Side-chain substitutions in a minibinder against an SLT domain protein

The target, a transglycosylase SLT domain-containing protein from Acetobacteraceae, is represented by this sequence: MPVTLLACMIASAQHYHIPPRVLPVIQKVEGGATGMVHPNGDGSADLGLMQVNTRWVLPLADTHHLPVPQVAARLVSDVCFNIEASAIIMRTYIDEAHGDVIRAIGYYHSHTPTLGAAYRRKVLNMATSMFANKK

The starting design is a minibinder of 79 residues: QTFYLDPYDGSEEAKEKMALVLNMVRINYLIAKAHGYDDPYDYHRHKYYYYDDYDDYGEFSPEELERMIELLVGKNTKL

The site is extended. The binder's N-terminal loop pairs with the backbone of target G35 and V37, and its first helix lies across target L47, T54, V57 and A72. Its second helix meets a more polar surface around target R55, E96 and H111, and a long loop leads to a third helix resting against target V22, I102 and L124. All structures and binding outcomes here are in silico predictions, based on a model's assessment of the interface. Each variant is made from, and compared with, the best design so far, called the reference.

Y48H leaves the predicted likelihood of binding about the same. The tyrosine, in the second helix, rests against target H111 and T112. Histidine keeps both partners, now hydrogen bonding to T112, which may be why the smaller ring serves equally well.

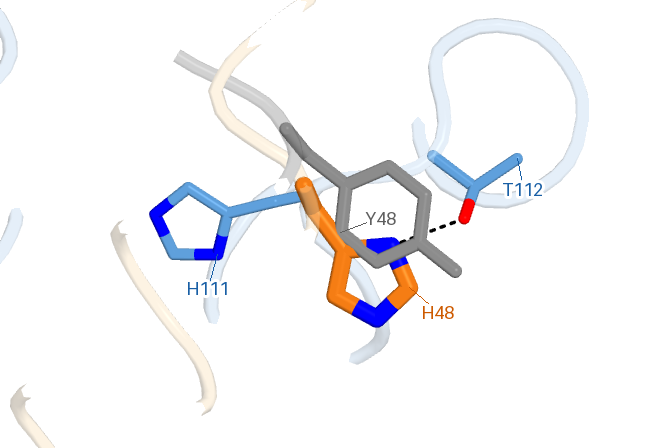
Y48H beside target H111 and T112, with the old side chain in gray, the new one in orange and target residues in blue. Dashes in these pictures mark polar contacts in a single prediction; a bond that most other predictions lack is treated as absent in the text.

N28L+D52Y is, by the model, about as likely to bind as the reference. In the first helix, leucine trades the asparagine's hydrogen bond to target T54 for packing against T54 and R55. Binder loop position 52 only grazes target R103 as aspartate and has no lasting partner as tyrosine.

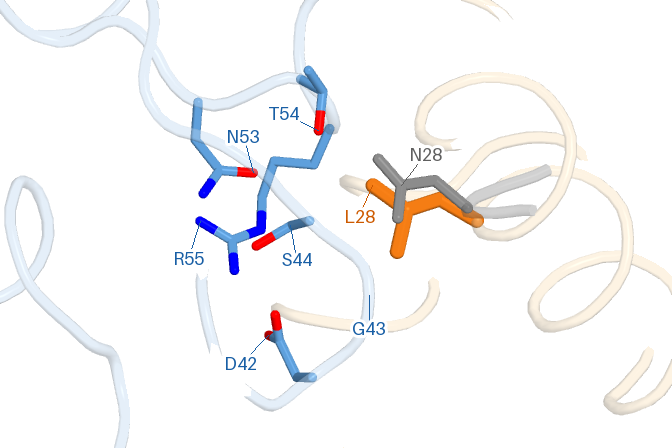
N28L among target S44, T54, R55 and their neighbours.

T2M+L5Q is far less likely to bind, according to the model. In the reference, binder T2 hydrogen bonds to target H38, and binder L5 lies against target V37 and V76. The variant cannot be placed reliably. A polar glutamine plausibly suits those valines poorly, although the two substitutions are not separated.

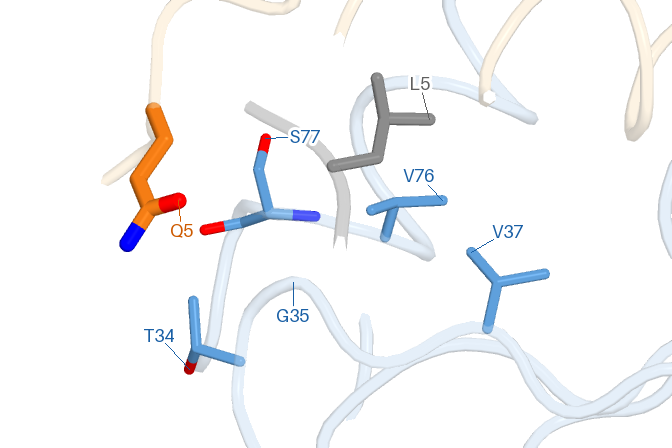
L5Q laid onto the reference pose, near target G35, V37 and V76.

V73L+T77Y makes no appreciable difference to predicted binding. Leucine, in the third helix, keeps target P19 and V101 and adds I102. In the following loop, tyrosine replaces a marginal contact with hydrogen bonds to target D100 and the V101 backbone. Binder Y54 meanwhile loses target T114 and R120, perhaps offsetting these additions.

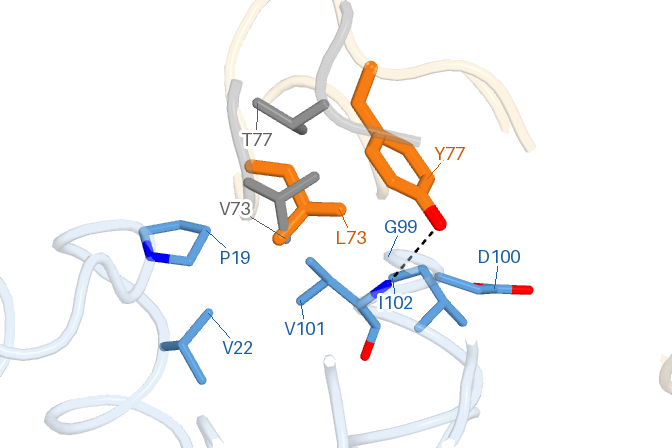
V73L+T77Y with target P19, D100, V101 and I102.

With T2V, the modelled chance of binding holds level. Valine gives up the hydrogen bond to target H38 but sits against both M36 and H38. That bond therefore seems dispensable, which casts more suspicion on L5Q in the earlier pair.

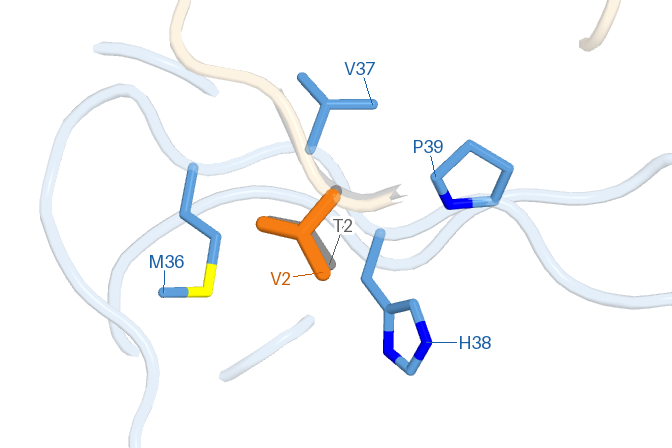
T2V alongside target M36 and H38.

V25Y+L65F is predicted to be neither more nor less likely to bind. The tyrosine, in the first helix, leaves target T54, keeps V57 and reaches L58 and V68. In the third helix, position 65 exchanges a glancing contact with target L124 for packing against I102. Both positions apparently have room for a ring, without net benefit.

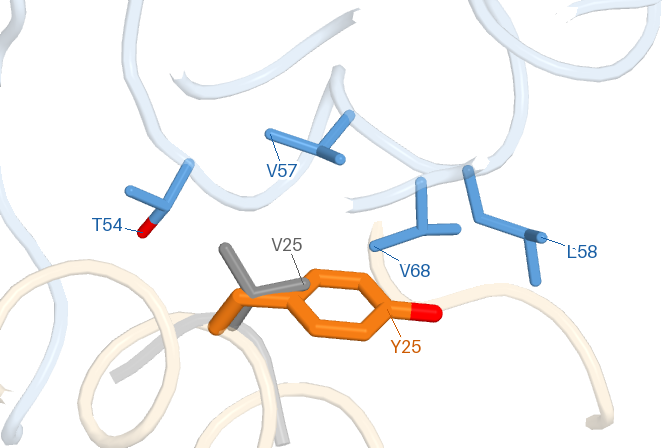
V25Y with target T54, V57, L58 and V68.

Y4R leaves the binding prediction essentially unchanged. Tyrosine in this N-terminal loop covers target G35 and M36, whereas arginine stays on M36 and hydrogen bonds to the T34 backbone. Its long aliphatic stem may stand in for the ring.

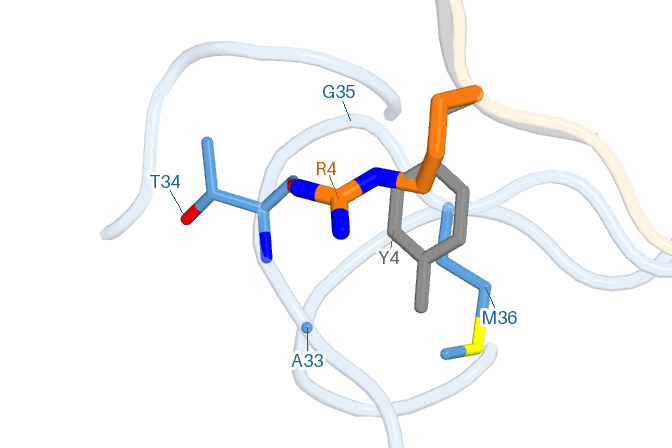
Y4R next to target T34, G35 and M36.

M24S+Y41E is more likely to bind, by the model, and becomes the reference. In the first helix, methionine lies against target P39 and A45, while the small serine hydrogen bonds to T54 and the backbone of G43 and A45. In the second helix, glutamate gives up the tyrosine's contacts with target T92 and E96, forming a salt bridge with R55 and hydrogen bonds to W56 and Y93. Binder R45 also gains a salt bridge to target E96. Better polar pairing is a reasonable explanation, but neither substitution can be credited alone.

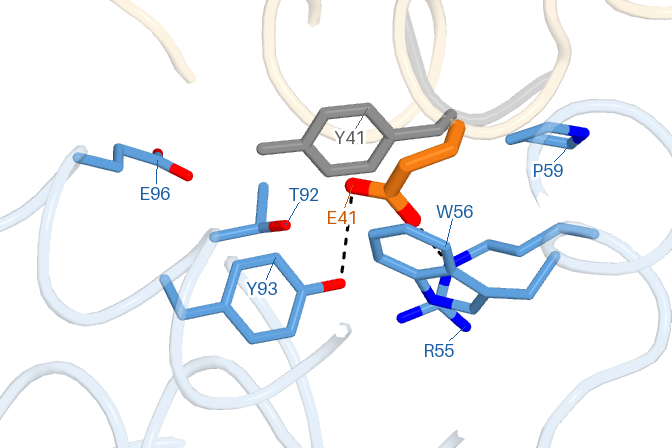
Y41E among target R55, W56, Y93 and E96.

V21S+L65I makes binding far less likely in the model. Binder V21 normally lies against target V37 and L47, while binder L65 only skims the target. No dependable pose emerges for the variant. Loss of a nonpolar contact under the first helix is the likelier cause, though an effect of isoleucine is not excluded.

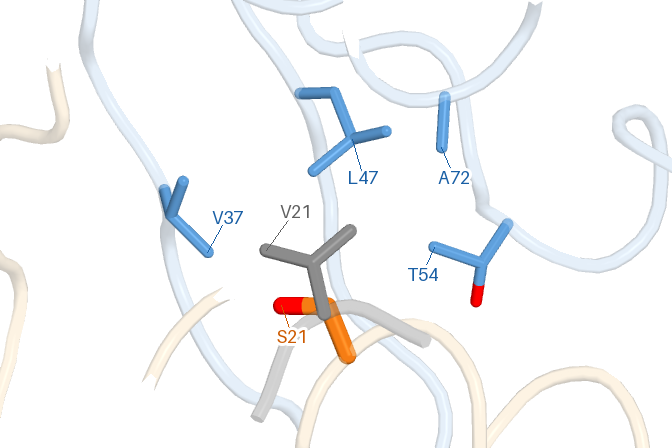
V21S with target V37, L47, T54 and A72.

For V25I+Y57F, predicted binding is on a par with the reference. Isoleucine retains the valine's partners, target T54 and V57. In the long loop, phenylalanine loses the tyrosine's hydrogen bond to target R120 but remains against R120 and L124 and adds I102, suggesting that the hydroxyl is not essential here.

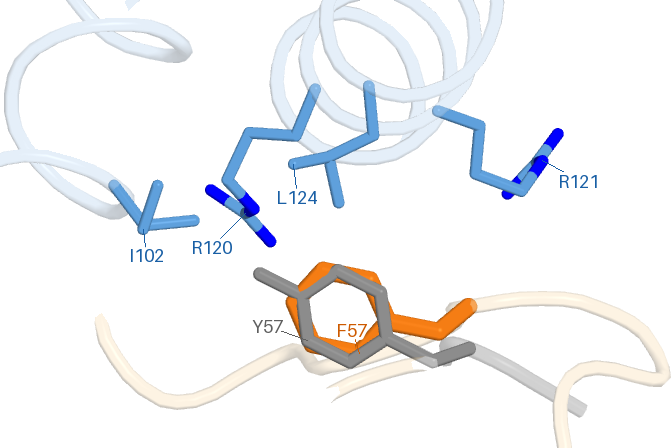
Y57F near target I102, R120 and L124.

Y8V+D39T has little effect on the computed likelihood of binding. Binder Y8 leans on target A73 and binder D39 brushes target P59, and neither replacement holds a steady contact. Both loop positions appear peripheral.

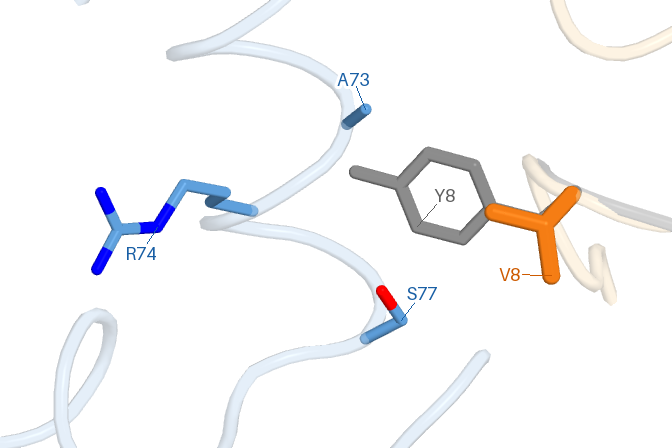
Y8V beside target A73, R74 and S77.

Q1I+T2V is about as likely to bind as the reference, by the model. Isoleucine settles against target P39, which glutamine scarcely reaches, and valine again replaces the hydrogen bond to target H38 with packing. The tip of the chain seems tolerant of nonpolar residues.

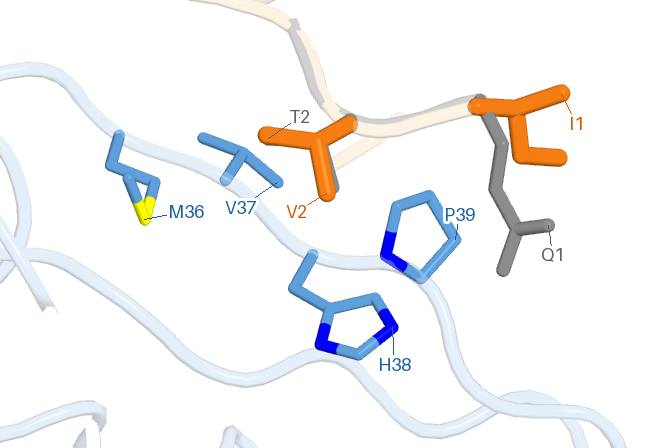
Q1I+T2V along target M36, V37, H38 and P39.

L72F raises the predicted likelihood of binding and is carried forward in the new reference. The leucine, in the third helix, occupies a pocket formed by target R21, V22, V25 and A127. Phenylalanine keeps these and also reaches target I105 and V123, while binder Y57 shifts from target R120 and L124 to D100 and R103. As the only substitution, L72F accounts for the gain, probably by filling a largely hydrophobic pocket more completely.

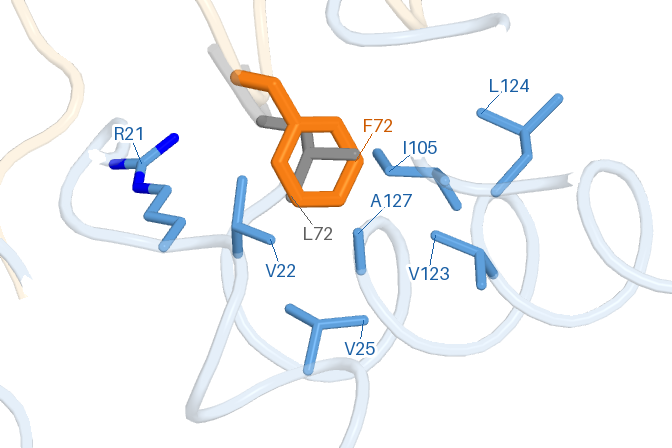
L72F among target R21, V22, V25, I105, V123 and A127.

With L5R+M68E, the model finds binding far less likely. In the reference, binder L5 contacts target V37 and V76, and M68 of the third helix lies among target I102, R120, V123 and L124. The variant has no reliable placement. Each substitution brings a charge to a mostly nonpolar surface, so either could be responsible.

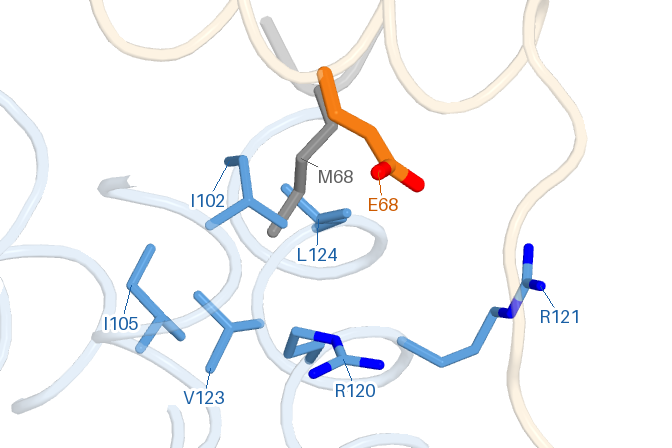
M68E with target I102, R120, V123 and L124.

L71Y+F72Y is less likely to bind, by the model. Binder L71 ordinarily touches target A127 and F131 and hydrogen bonds through its backbone to R21, next to the pocket holding binder F72. Neither tyrosine keeps a stable target contact. Extra bulk at 71 or a hydroxyl that is costly to bury at 72 could explain this.

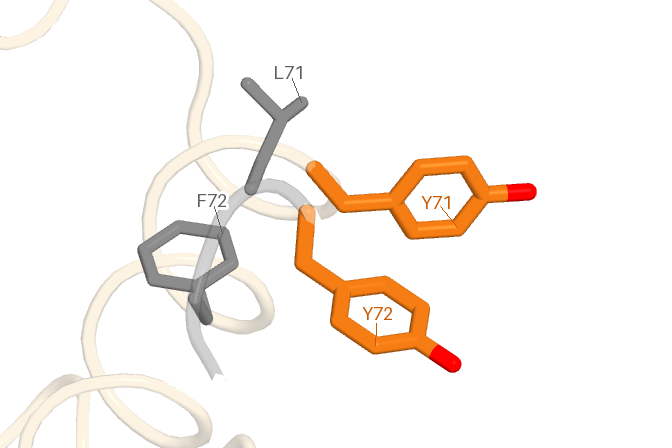
L71Y+F72Y, with the reference binder laid onto the variant's pose.

F3R+Y54E sharply lowers the modelled chance of binding. Binder F3 pairs backbone to backbone with target V37 and rests its ring on V37 and P39. Arginine keeps none of this, and binder T2 and Y4 lose contacts too. Loop position 54 only grazes target R103 before and after, so disruption of the N-terminal loop is the more plausible cause.

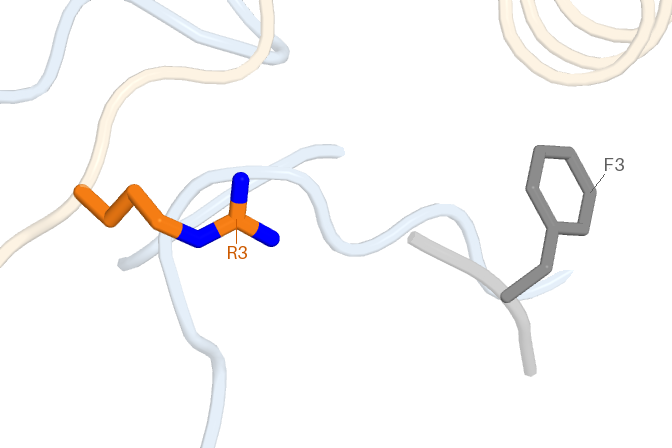
F3R, with the reference binder superimposed on the new pose.

I27K+Y48N is predicted to be much less likely to bind. Lysine, in the first helix, firms up a faint contact with target G43, and asparagine retains target H111 and T112 while adding a hydrogen bond to T112. Although binder T77 loses a backbone hydrogen bond to target R21, the contacts do not explain so large a fall.

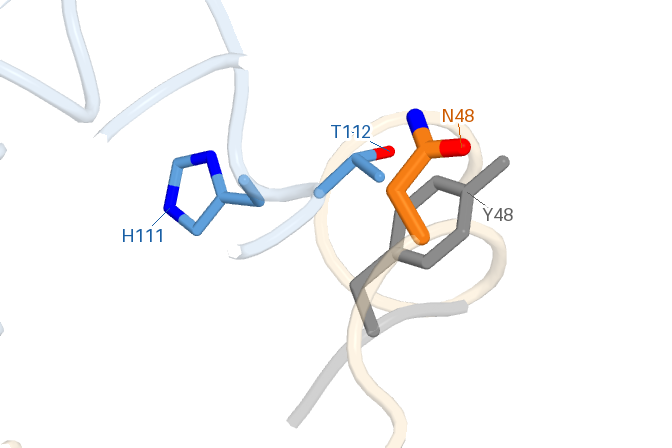
Y48N beside target H111 and T112.

H44Y+F60L is more likely to bind in the model and becomes the reference. In the second helix, tyrosine stays against target R55 and replaces the histidine's contacts with target H111 by a hydrogen bond to that residue's backbone. In the long loop, leucine keeps target R121 but releases R120 and L124. Binder E59 gains a salt bridge to target R121, while binder E41 loses its bridge to target R55. The benefit may come from either substitution or from this wider rearrangement.

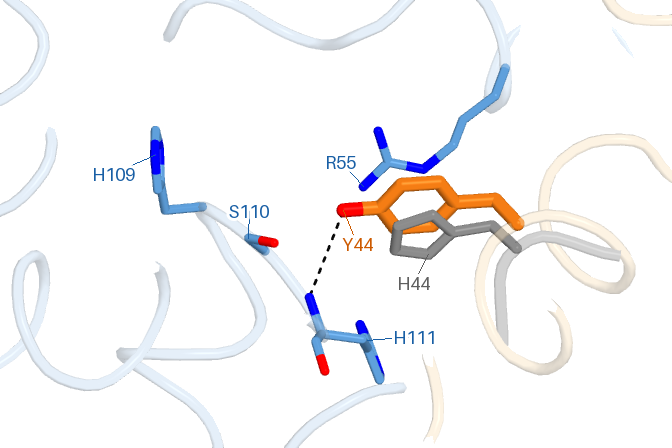
H44Y with target R55, H109, S110 and H111.

M18F leaves the predicted likelihood of binding about where it is. Phenylalanine, in the first helix, preserves the methionine's contacts with target A72 and A73 and adds P69. This surface evidently accepts a ring without rewarding it.

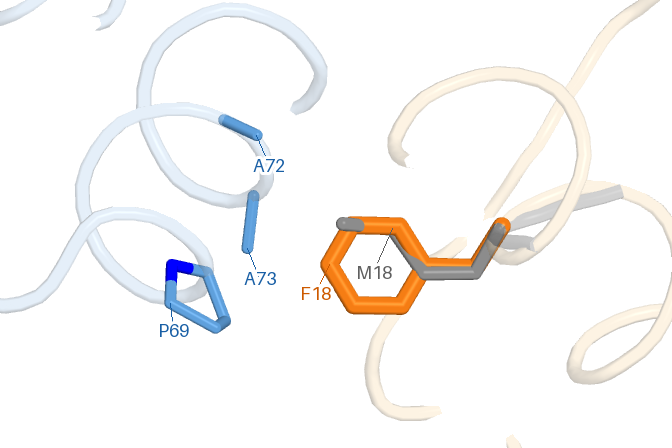
M18F next to target P69, A72 and A73.

The best design overall carries M24S+Y41E+H44Y+F60L+L72F and is, by the model, far more likely to bind than the start: QTFYLDPYDGSEEAKEKMALVLNSVRINYLIAKAHGYDDPEDYYRHKYYYYDDYDDYGELSPEELERMIELFVGKNTKL

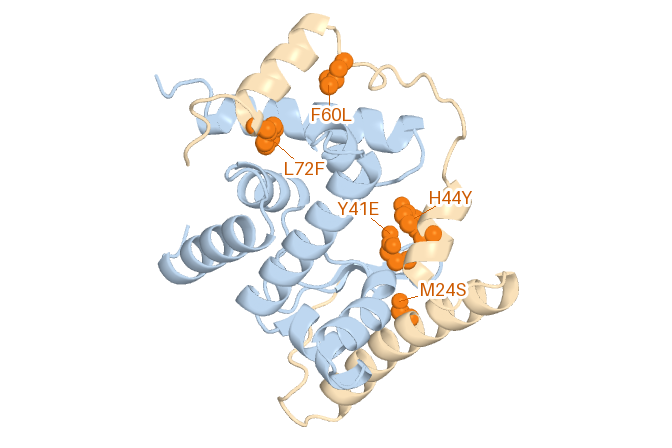
The whole final complex, with the target in pale blue, the binder in pale orange and side chains that differ from the start as orange spheres.

Against this target, the predictions favor hydrophobic anchors on either side of a more polar middle. On one side, binder F3, L5 and V21 cover the surface around target V37, supported by backbone pairing. On the other, binder M68, L71 and F72 engage the region of target I102, V123 and A127, with phenylalanine preferred to leucine at 72. Between them, the favored binder residues are a small hydrogen-bonding serine at 24 with glutamate at 41, and tyrosine at 44 with leucine at 60, each supported only as a pair.

The predictions disfavor charged or polar replacements in either anchor, including tyrosines at 71 and 72 together, as well as I27K+Y48N, although all these losses come from paired substitutions. Extra contacts at binder positions 1, 18, 25 and 77 bring no evident gain. What the model favors is keeping the anchors nonpolar, filling the pocket at 72 and matching the polar groups in between.